# Substitutions in a minibinder against the acetolactate synthase 2 small subunit

Target, the acetolactate synthase 2 small subunit or one domain of it: MKTKQYNFMIKAYYRLGVLERMLRVIRHRGGYIHQMQMAESGAETLELSLTLSTERPPELLQAQLNKLVDVITTEIAPK

Starting binder, 68 residues: SLSRKELQKKIVKVLIRMIRRAHRKGETSLTVTGSEIMRRVAADVAGIDLDGLDALDAAADAADDADD

Modelled complex:
């Protein structure tokens, strides 16, 4: 099977460097980002939606993202 | 000619810069399509400064990463 695409929906506190850290984790864990939406929601929170592909189980990336400081939730849907 | 790994790195670089620019402009949302990502990656590879903001972005990058 070729690389499958997923929609990741990440909610986080919007603090210094949180977006950069999330994007770097995705790169290091083999995620290939096809498109991105970001919106600040409420005071000091943000929602990040990514379409990404990966050859590994996406739950592994989800777990790594959830370990980051300031990340609240990470949800995955197949694209 | 870019490897997949180098392309992933360039994509993340482009996205971080777009996020920082949106934040400096006070914008509360940002949508980046795949075609826009690839357009900006191609410009970065070619050394083209599409928005005239490379110096400002480099200064912001250095300030954010000074702890390393």
């Amino acid at each position: 099977m070729k690389t499958k695409q997923y929609n990741f929906m990440i909610k986080a506190y919007y603090r210094l460097g949180v977006l950069e850290r999330m994007l770097r984790v995705i790169r290091h864990r083999g995620g290939y980002i096809h498109q991105m939406q970001m919106a600040e929601s409420g005071a000091e929170t943000l929602e990040l939606s990514l379409t990404l592909s990966t050859e590994r189980p996406p739950e592994l990336l989800q777990a790594q993202l959830n370990k980051l400081v300031d990340v609240i939730t990470t949800e995955i849907a197949p694209k | 000619s870019l490897s997949r790994k180098e392309l992933q790195k360039k994509i993340v670089k482009v996205l971080i810069r777009m996020i920082r620019r949106a934040h400096r402009k006070g914008e509360t949302s940002l949508t980046v399509t795949g075609s826009e990502i690839m357009r900006r990656v191609a410009a970065d590879v070619a050394g083209i400064d599409l928005d005239g903001l490379d110096a400002l972005d480099a200064a912001a990058d250095a300030a954010d990463d000074a702890d390393d």

The site on the target has a helical part (L19, E20, L23, R24, R27 and H28) beside a stretch of strand running from Y32 to E40, with Y14 in a nearby loop. The binder lays its first helix across both and pairs its own short strand with the target's through backbone hydrogen bonds.

All structures and outcomes here are computed predictions, and none has been tested by experiment. Each trial modifies the baseline, meaning the best design so far, and its substitutions carry forward only if it becomes the new baseline.

## The long helix and the paired strands

Trial 1 changes R to G at position 20 and T to L at position 31. Binder R20, in the first helix, forms a salt bridge with target E20 while sitting near the like charge of target R24. T31, on the strand, rests against target Q37. Relative to the baseline, the pair makes the predicted interaction much weaker. L31 reaches target Q35 as well as Q37, but G20 has no lasting contact. Losing the salt bridge and putting flexible glycine in a helix are plausible costs, although the leucine may share the blame.

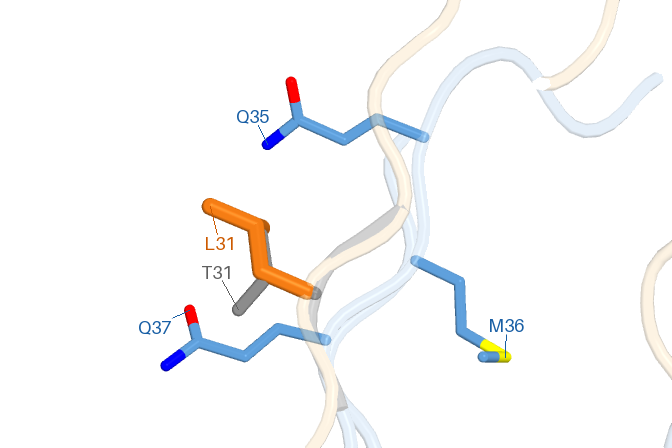
T to L at position 31 beside target Q35, M36 and Q37, with the old side chain in gray, the new one in orange and target residues in blue. Throughout, dashed lines are the polar contacts of just the one model drawn; the text goes by what most predictions agree on, which may be fewer bonds.

Trial 2 changes R to W at position 4, near the start of the first helix, where the arginine lies against target Y32. Probably, this leaves the binder holding the target less tightly in the model. W4 still meets Y32, so the contacts do not explain the drop. A bulky, largely nonpolar ring may suit this spot less well than a polar side chain.

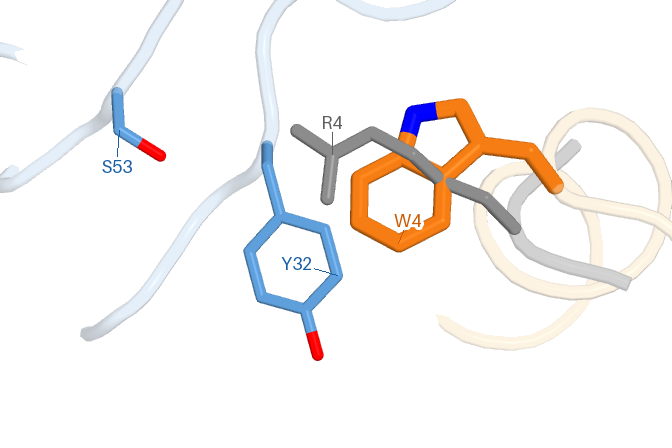
R to W at position 4, with target Y32 and S53.

Trial 3 changes V to L at position 32, a strand residue whose backbone hydrogen bonds to that of target M36. In this model, the binder appears no better or worse at binding. L32 keeps the bond, which uses main-chain atoms, and the slightly larger hydrophobic side chain seems to fit. The baseline keeps valine.

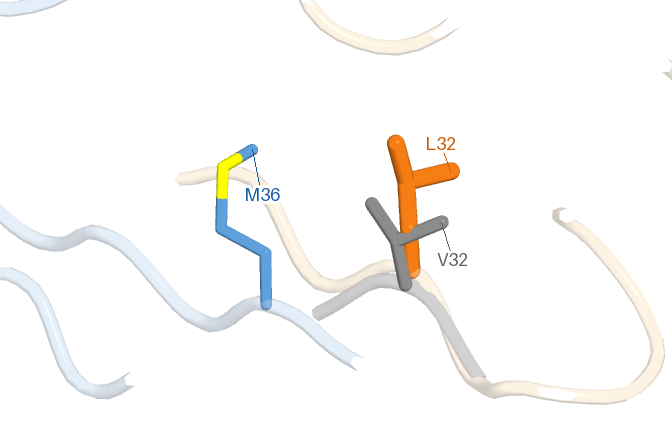
V to L at position 32, with target M36.

## Around target M38 and Y32

Trial 4 changes A to M at position 22, late in the first helix, where alanine has no consistent contact with the target. With this substitution, the predicted association seems to improve, and the variant becomes the baseline. M22 settles against target M38, probably because its long, flexible, nonpolar side chain spans a gap that alanine cannot. Elsewhere, binder Q8 gains a hydrogen bond to the backbone of target G30, T28 gains one to target E40, and D68 forms a salt bridge with target R27.

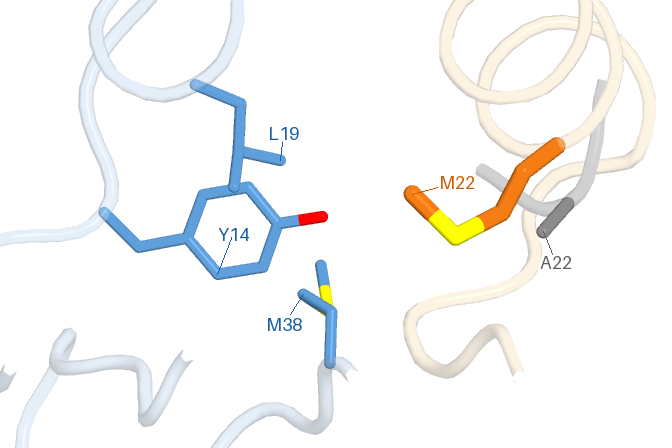
A to M at position 22, with target Y14, L19 and M38.

Trial 5 changes M back to A at position 22 and S to A at position 29. M22 leans on target M38, and the strand residue S29 on target A39. Binding drops, per the model. A29 still touches A39, but A22 no longer reaches M38. Binder H23 also loses its packing and hydrogen bond with target Y14, and T28 its added bond to target E40. Undoing the previous gain could account for this, so the effect of A29 is unclear.

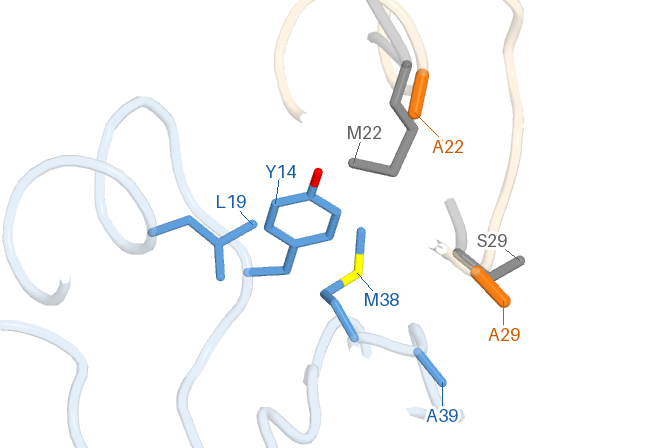
S to A at position 29 and M to A at position 22, with target Y14, L19, M38 and A39.

Trial 6 changes Q to Y at position 8 and V to L at position 12, a turn apart in the first helix. Q8 hydrogen bonds to the backbone of target G30 and lies against Y32, while V12 contacts target L23 and R27. Relative to the baseline, the computed interaction is much weaker. The model cannot place the binder reliably, so there are no new contacts to read. Both side chains grow and may crowd the target, and tyrosine is unlikely to reproduce glutamine's bond.

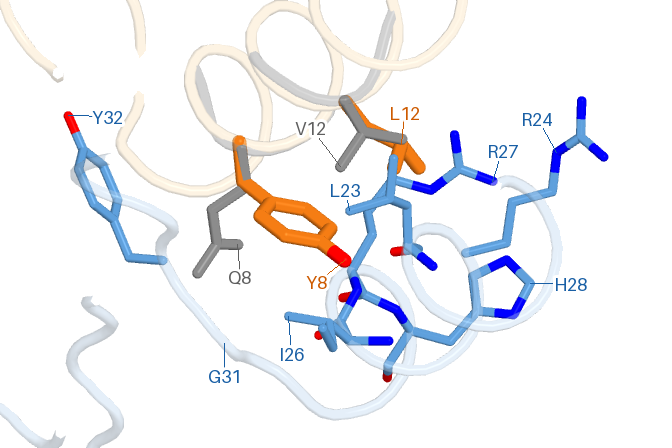
Q to Y at position 8 and V to L at position 12, laid onto the earlier design's pose, with target L23, R24, I26, R27, H28, G31 and Y32.

Trial 7 changes R to H at position 4, the residue resting on target Y32. The prediction is that the binder probably holds the target about as tightly. H4 keeps the Y32 contact. Histidine is smaller and more polar than tryptophan, which may be why this ring is tolerated. Arginine stays in the baseline.

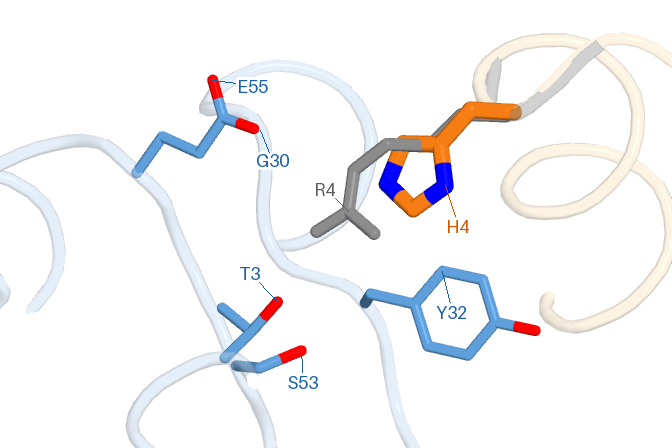
R to H at position 4, with target T3, G30, Y32, S53 and E55.

## The other helices and the flanks of the site

Trial 8 changes A to V at position 63, in the third helix, where the alanine makes no regular contact with the target. In this model, binding appears essentially unchanged. V63 makes no such contact either, so the target likely has little to distinguish them by. The substitution is not kept.

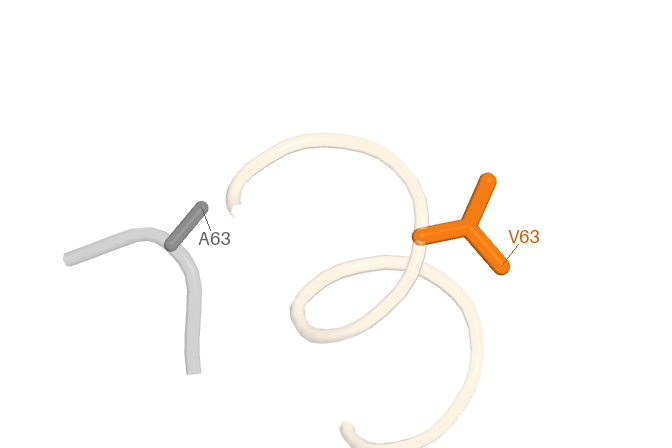
A to V at position 63, with the old binder laid onto the new pose and no target residue near enough to draw.

Trial 9 changes M to A at position 22 and I to Y at position 37. M22 contacts target M38, while I37, in the second helix, only grazes target I33, H34 and Q35. With these substitutions, the predicted association seems to deteriorate sharply, and no trustworthy binding arrangement emerges. Earlier designs dock with A22, so suspicion falls on the tyrosine, which may be too large for the space beside the target strand. It is not tested alone.

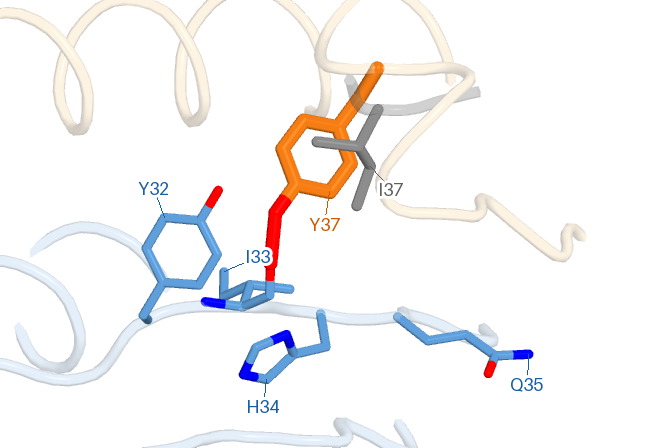
I to Y at position 37, with target Y32, I33, H34 and Q35.

Trial 10 changes L to V at position 30. This strand residue pairs its backbone with target M38 and presses its side chain against target M36. Modelled binding drops. V30 preserves the backbone bond but loses the M36 contact, and the bonds from binder Q8 to target G30 and from T28 to target E40 that came with M22 disappear. Valine is probably too short to reach the methionine.

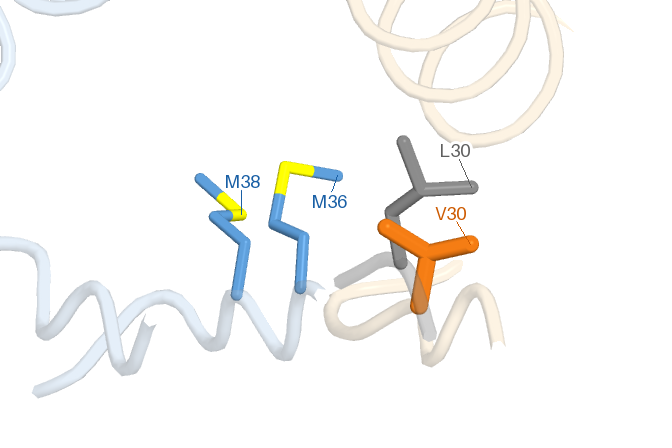
L to V at position 30, with target M36 and M38.

Trial 11 changes K to R at position 9, where the lysine in the first helix lies alongside target R27. Relative to the baseline, the predicted interaction is neither stronger nor weaker. R9 makes the same contact, as might be expected when one long, positive side chain replaces another. Lysine remains.

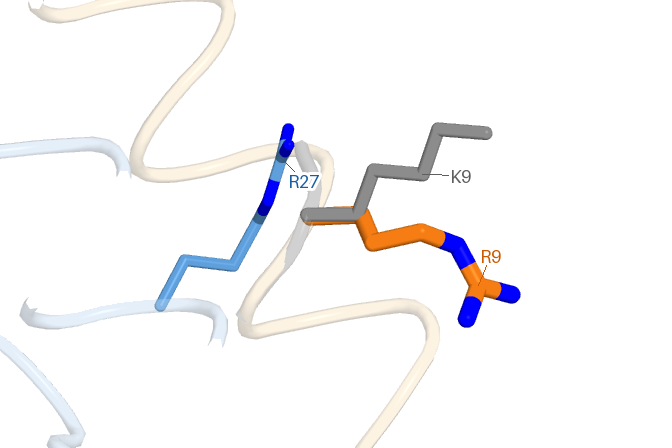
K to R at position 9, with target R27.

Trial 12 changes V to I at position 32 and G to L at position 34. V32 pairs with the backbone of target M36, and G34, at the start of the second helix, brushes target H34 and Q35. Probably, the binder now holds the target far less tightly, and the model finds no dependable placement for it. Isoleucine is a modest change, whereas leucine adds bulk where there was no side chain. Crowding at position 34 is the likelier cause, though the two are not separated.

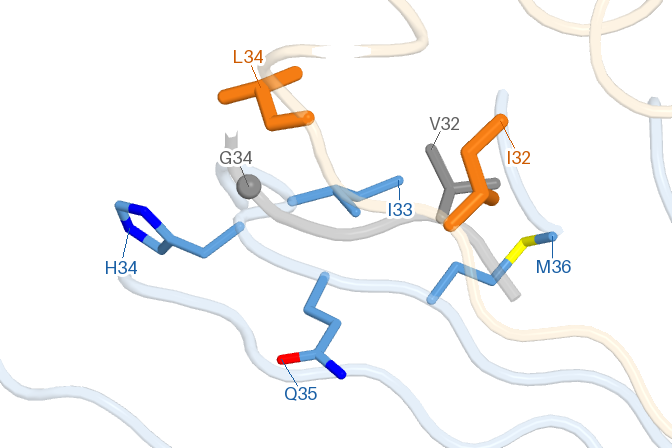
V to I at position 32 and G to L at position 34, with target I33, H34, Q35 and M36.

## Polar contacts along the first helix

Trial 13 changes L to Q at position 7 and I to K at position 16. L7 sits against target Y32, and I16 against target E20 and R24. In this model, the pair appears to leave the binder better at binding, and both substitutions enter the baseline. Q7 keeps the packing on Y32 and adds a hydrogen bond to it. K16 lies against E20, a suitable neighbor for a positive charge, though no salt bridge is seen. Binder L30 gains packing with target M38, D67 gains a backbone hydrogen bond with target R24, and binder R20 is no longer close to that like charge. Polar side chains seem to suit these polar surroundings, but neither substitution can be credited alone.

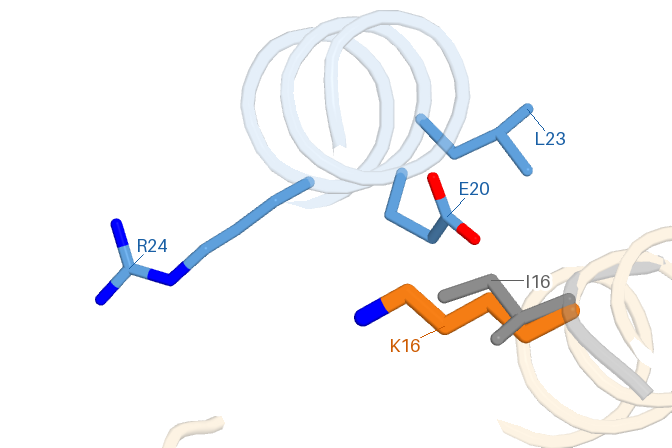
I to K at position 16, with target E20, L23 and R24.

Trial 14 changes R to K at position 4 and S to V at position 29. In the current baseline, R4 both contacts target Y32 and hydrogen bonds to target S53, while S29 rests on target A39. With these substitutions, the computed association seems to deteriorate. K4 keeps Y32 but not the S53 bond, and V29 only skims target M38 and A39. Binder T28 loses its added bond to target E40, and L30 its packing with M38. Either the missing arginine bond or a slight shift of the strand could be responsible.

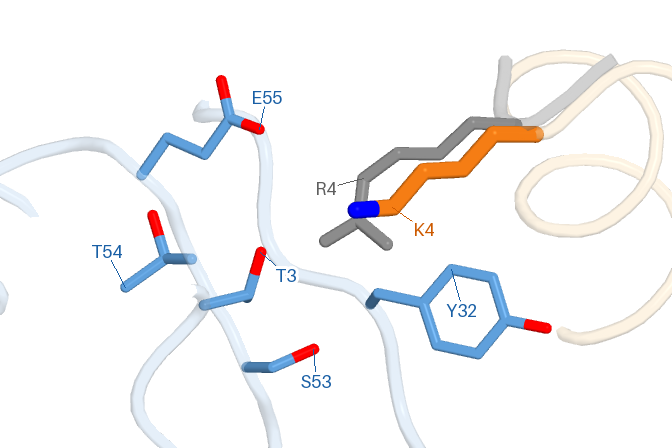
R to K at position 4, with target T3, Y32, S53, T54 and E55.

Trial 15 changes R to E at position 4 and V to I at position 12. R4 engages target Y32 and S53, and V12 touches target R27. Binding falls, according to the model. E4 stays on Y32 but loses S53 and brings a negative charge near target E55. I12 reaches target L23 as well as R27. Binder Q8 shifts from target G30 and Y32 toward R27, and T28 again loses its added bond to target E40. Charge repulsion is a reasonable explanation, although the larger residue at position 12 may help displace the helix.

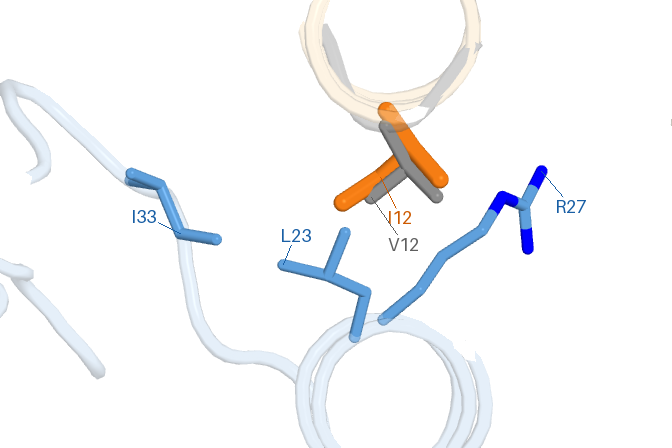
V to I at position 12, with target L23, R27 and I33.

Trial 16 changes Q to W at position 8 and V to L at position 32. Q8 hydrogen bonds to the backbone of target G30 and G31 and contacts Y32, while V32 pairs with target M36. Relative to the baseline, the predicted interaction is much weaker, with no credible docked structure. L32 alone is neutral on an earlier baseline, which points to the tryptophan. As with tyrosine in trial 6, a large ring probably cannot fit where glutamine meets the target's backbone.

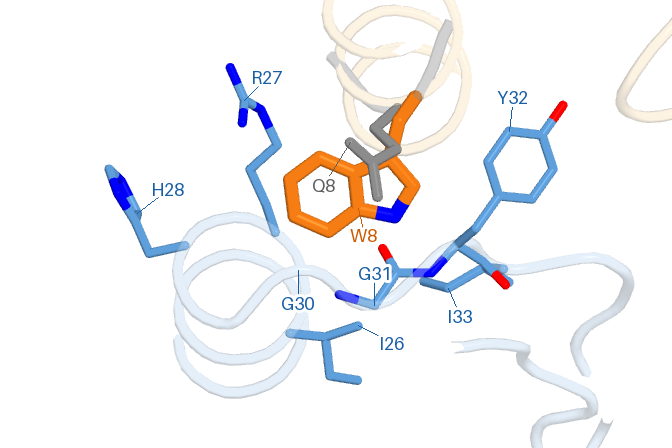
Q to W at position 8, laid onto the earlier design's pose, with target I26, R27, H28, G30, G31, Y32 and I33.

## The binder strand and its loops

Trial 17 changes T to I at position 33, in the loop between the strand and the second helix. The threonine makes only glancing contact with target H34 and Q35. Probably, this leaves the binder holding the target far less tightly, and the model gives no reliable complex. Such light contacts do not explain so large a loss. Threonine often caps the start of a helix through its hydroxyl, so isoleucine may disturb the binder's own shape.

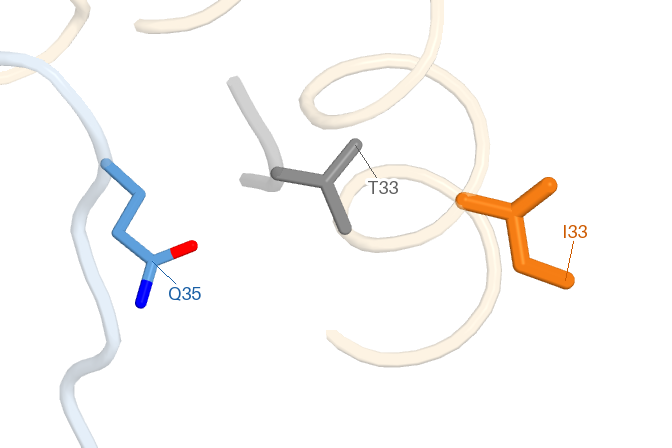
T to I at position 33, laid onto the earlier design's pose, with target Q35.

Trial 18 changes V to A at position 32, the backbone partner of target M36. In this model, the binder appears far worse at binding. A32 retains the backbone bond, but binder L30 loses its packing with M36, and T28 its added bond to target E40. Since leucine is tolerated here and alanine is not, the position seems to need hydrophobic bulk, perhaps to support the strand against the rest of the binder.

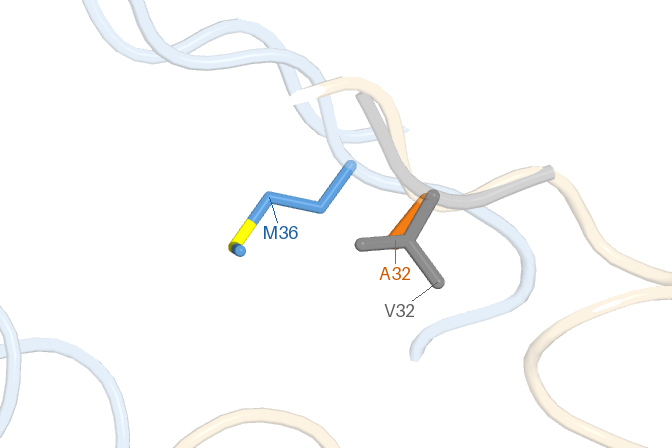
V to A at position 32, with target M36.

Trial 19 changes E to Y at position 27 and T to M at position 28, in the loop before the strand. E27 just grazes target Y14. T28 contacts target Y14 and E40, bonding to E40 both backbone to backbone and through an additional hydrogen bond. With these substitutions, the predicted association seems to deteriorate greatly. Y27 finds no stable partner. M28 keeps the backbone pairing and packing with E40 but loses the extra bond and Y14. Binder R4 also lets go of target S53, and L30 of target M38. Removing the threonine hydroxyl is a likely cost, though the tyrosine may contribute.

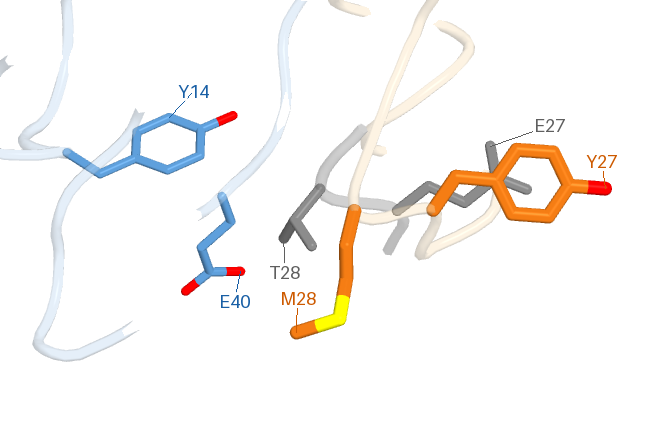
T to M at position 28 and E to Y at position 27, with target Y14 and E40.

## The resulting interface

The best design comes from trial 13 and differs from the start by L to Q at position 7, I to K at position 16 and A to M at position 22. It is predicted to bind far better than the starting design, and its interface is modelled with confidence.

Final binder: SLSRKEQQKKIVKVLKRMIRRMHRKGETSLTVTGSEIMRRVAADVAGIDLDGLDALDAAADAADDADD

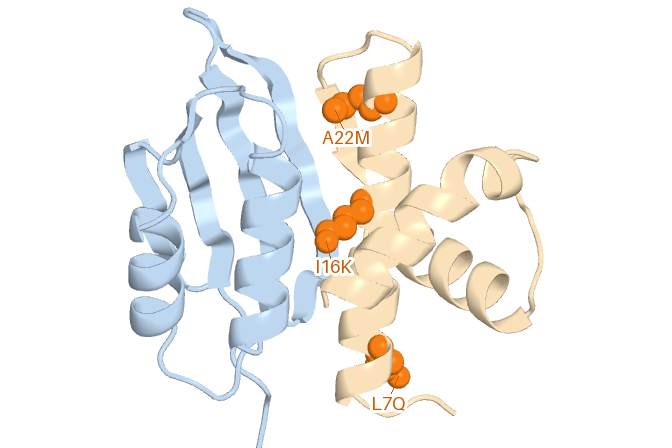
The whole final complex, with the target in pale blue, the binder in pale orange and the side chains that differ from the start as orange spheres.

The predictions favor a binder that pairs with the target strand at M36, M38 and E40 and covers the neighboring nonpolar surface. Binder L15 and I19 cover target L19, L23, I33 and M36 between them, while M22 and L30 supply the reach to target M38 and M36. Position 32 does well with valine or leucine, and threonine at position 28 links target Y14 and E40.

Around that center, the model prefers polar side chains: glutamines at positions 7 and 8 for target Y32 and the G30–G31 backbone, arginine at position 4 for target S53, and lysine at position 16 beside target E20. The preferences at positions 7 and 16 rest on a joint substitution. The binder's acidic tail, D67 and D68, forms salt bridges with target R24 and R27.

The predictions argue against shortening positions 22, 30 or 32, placing tryptophan at position 4, or replacing T33 with isoleucine. Paired substitutions also suggest avoiding large rings at positions 8 and 37, bulk at position 34, glycine at position 20, methionine at position 28, and a negative charge at position 4 near target E55.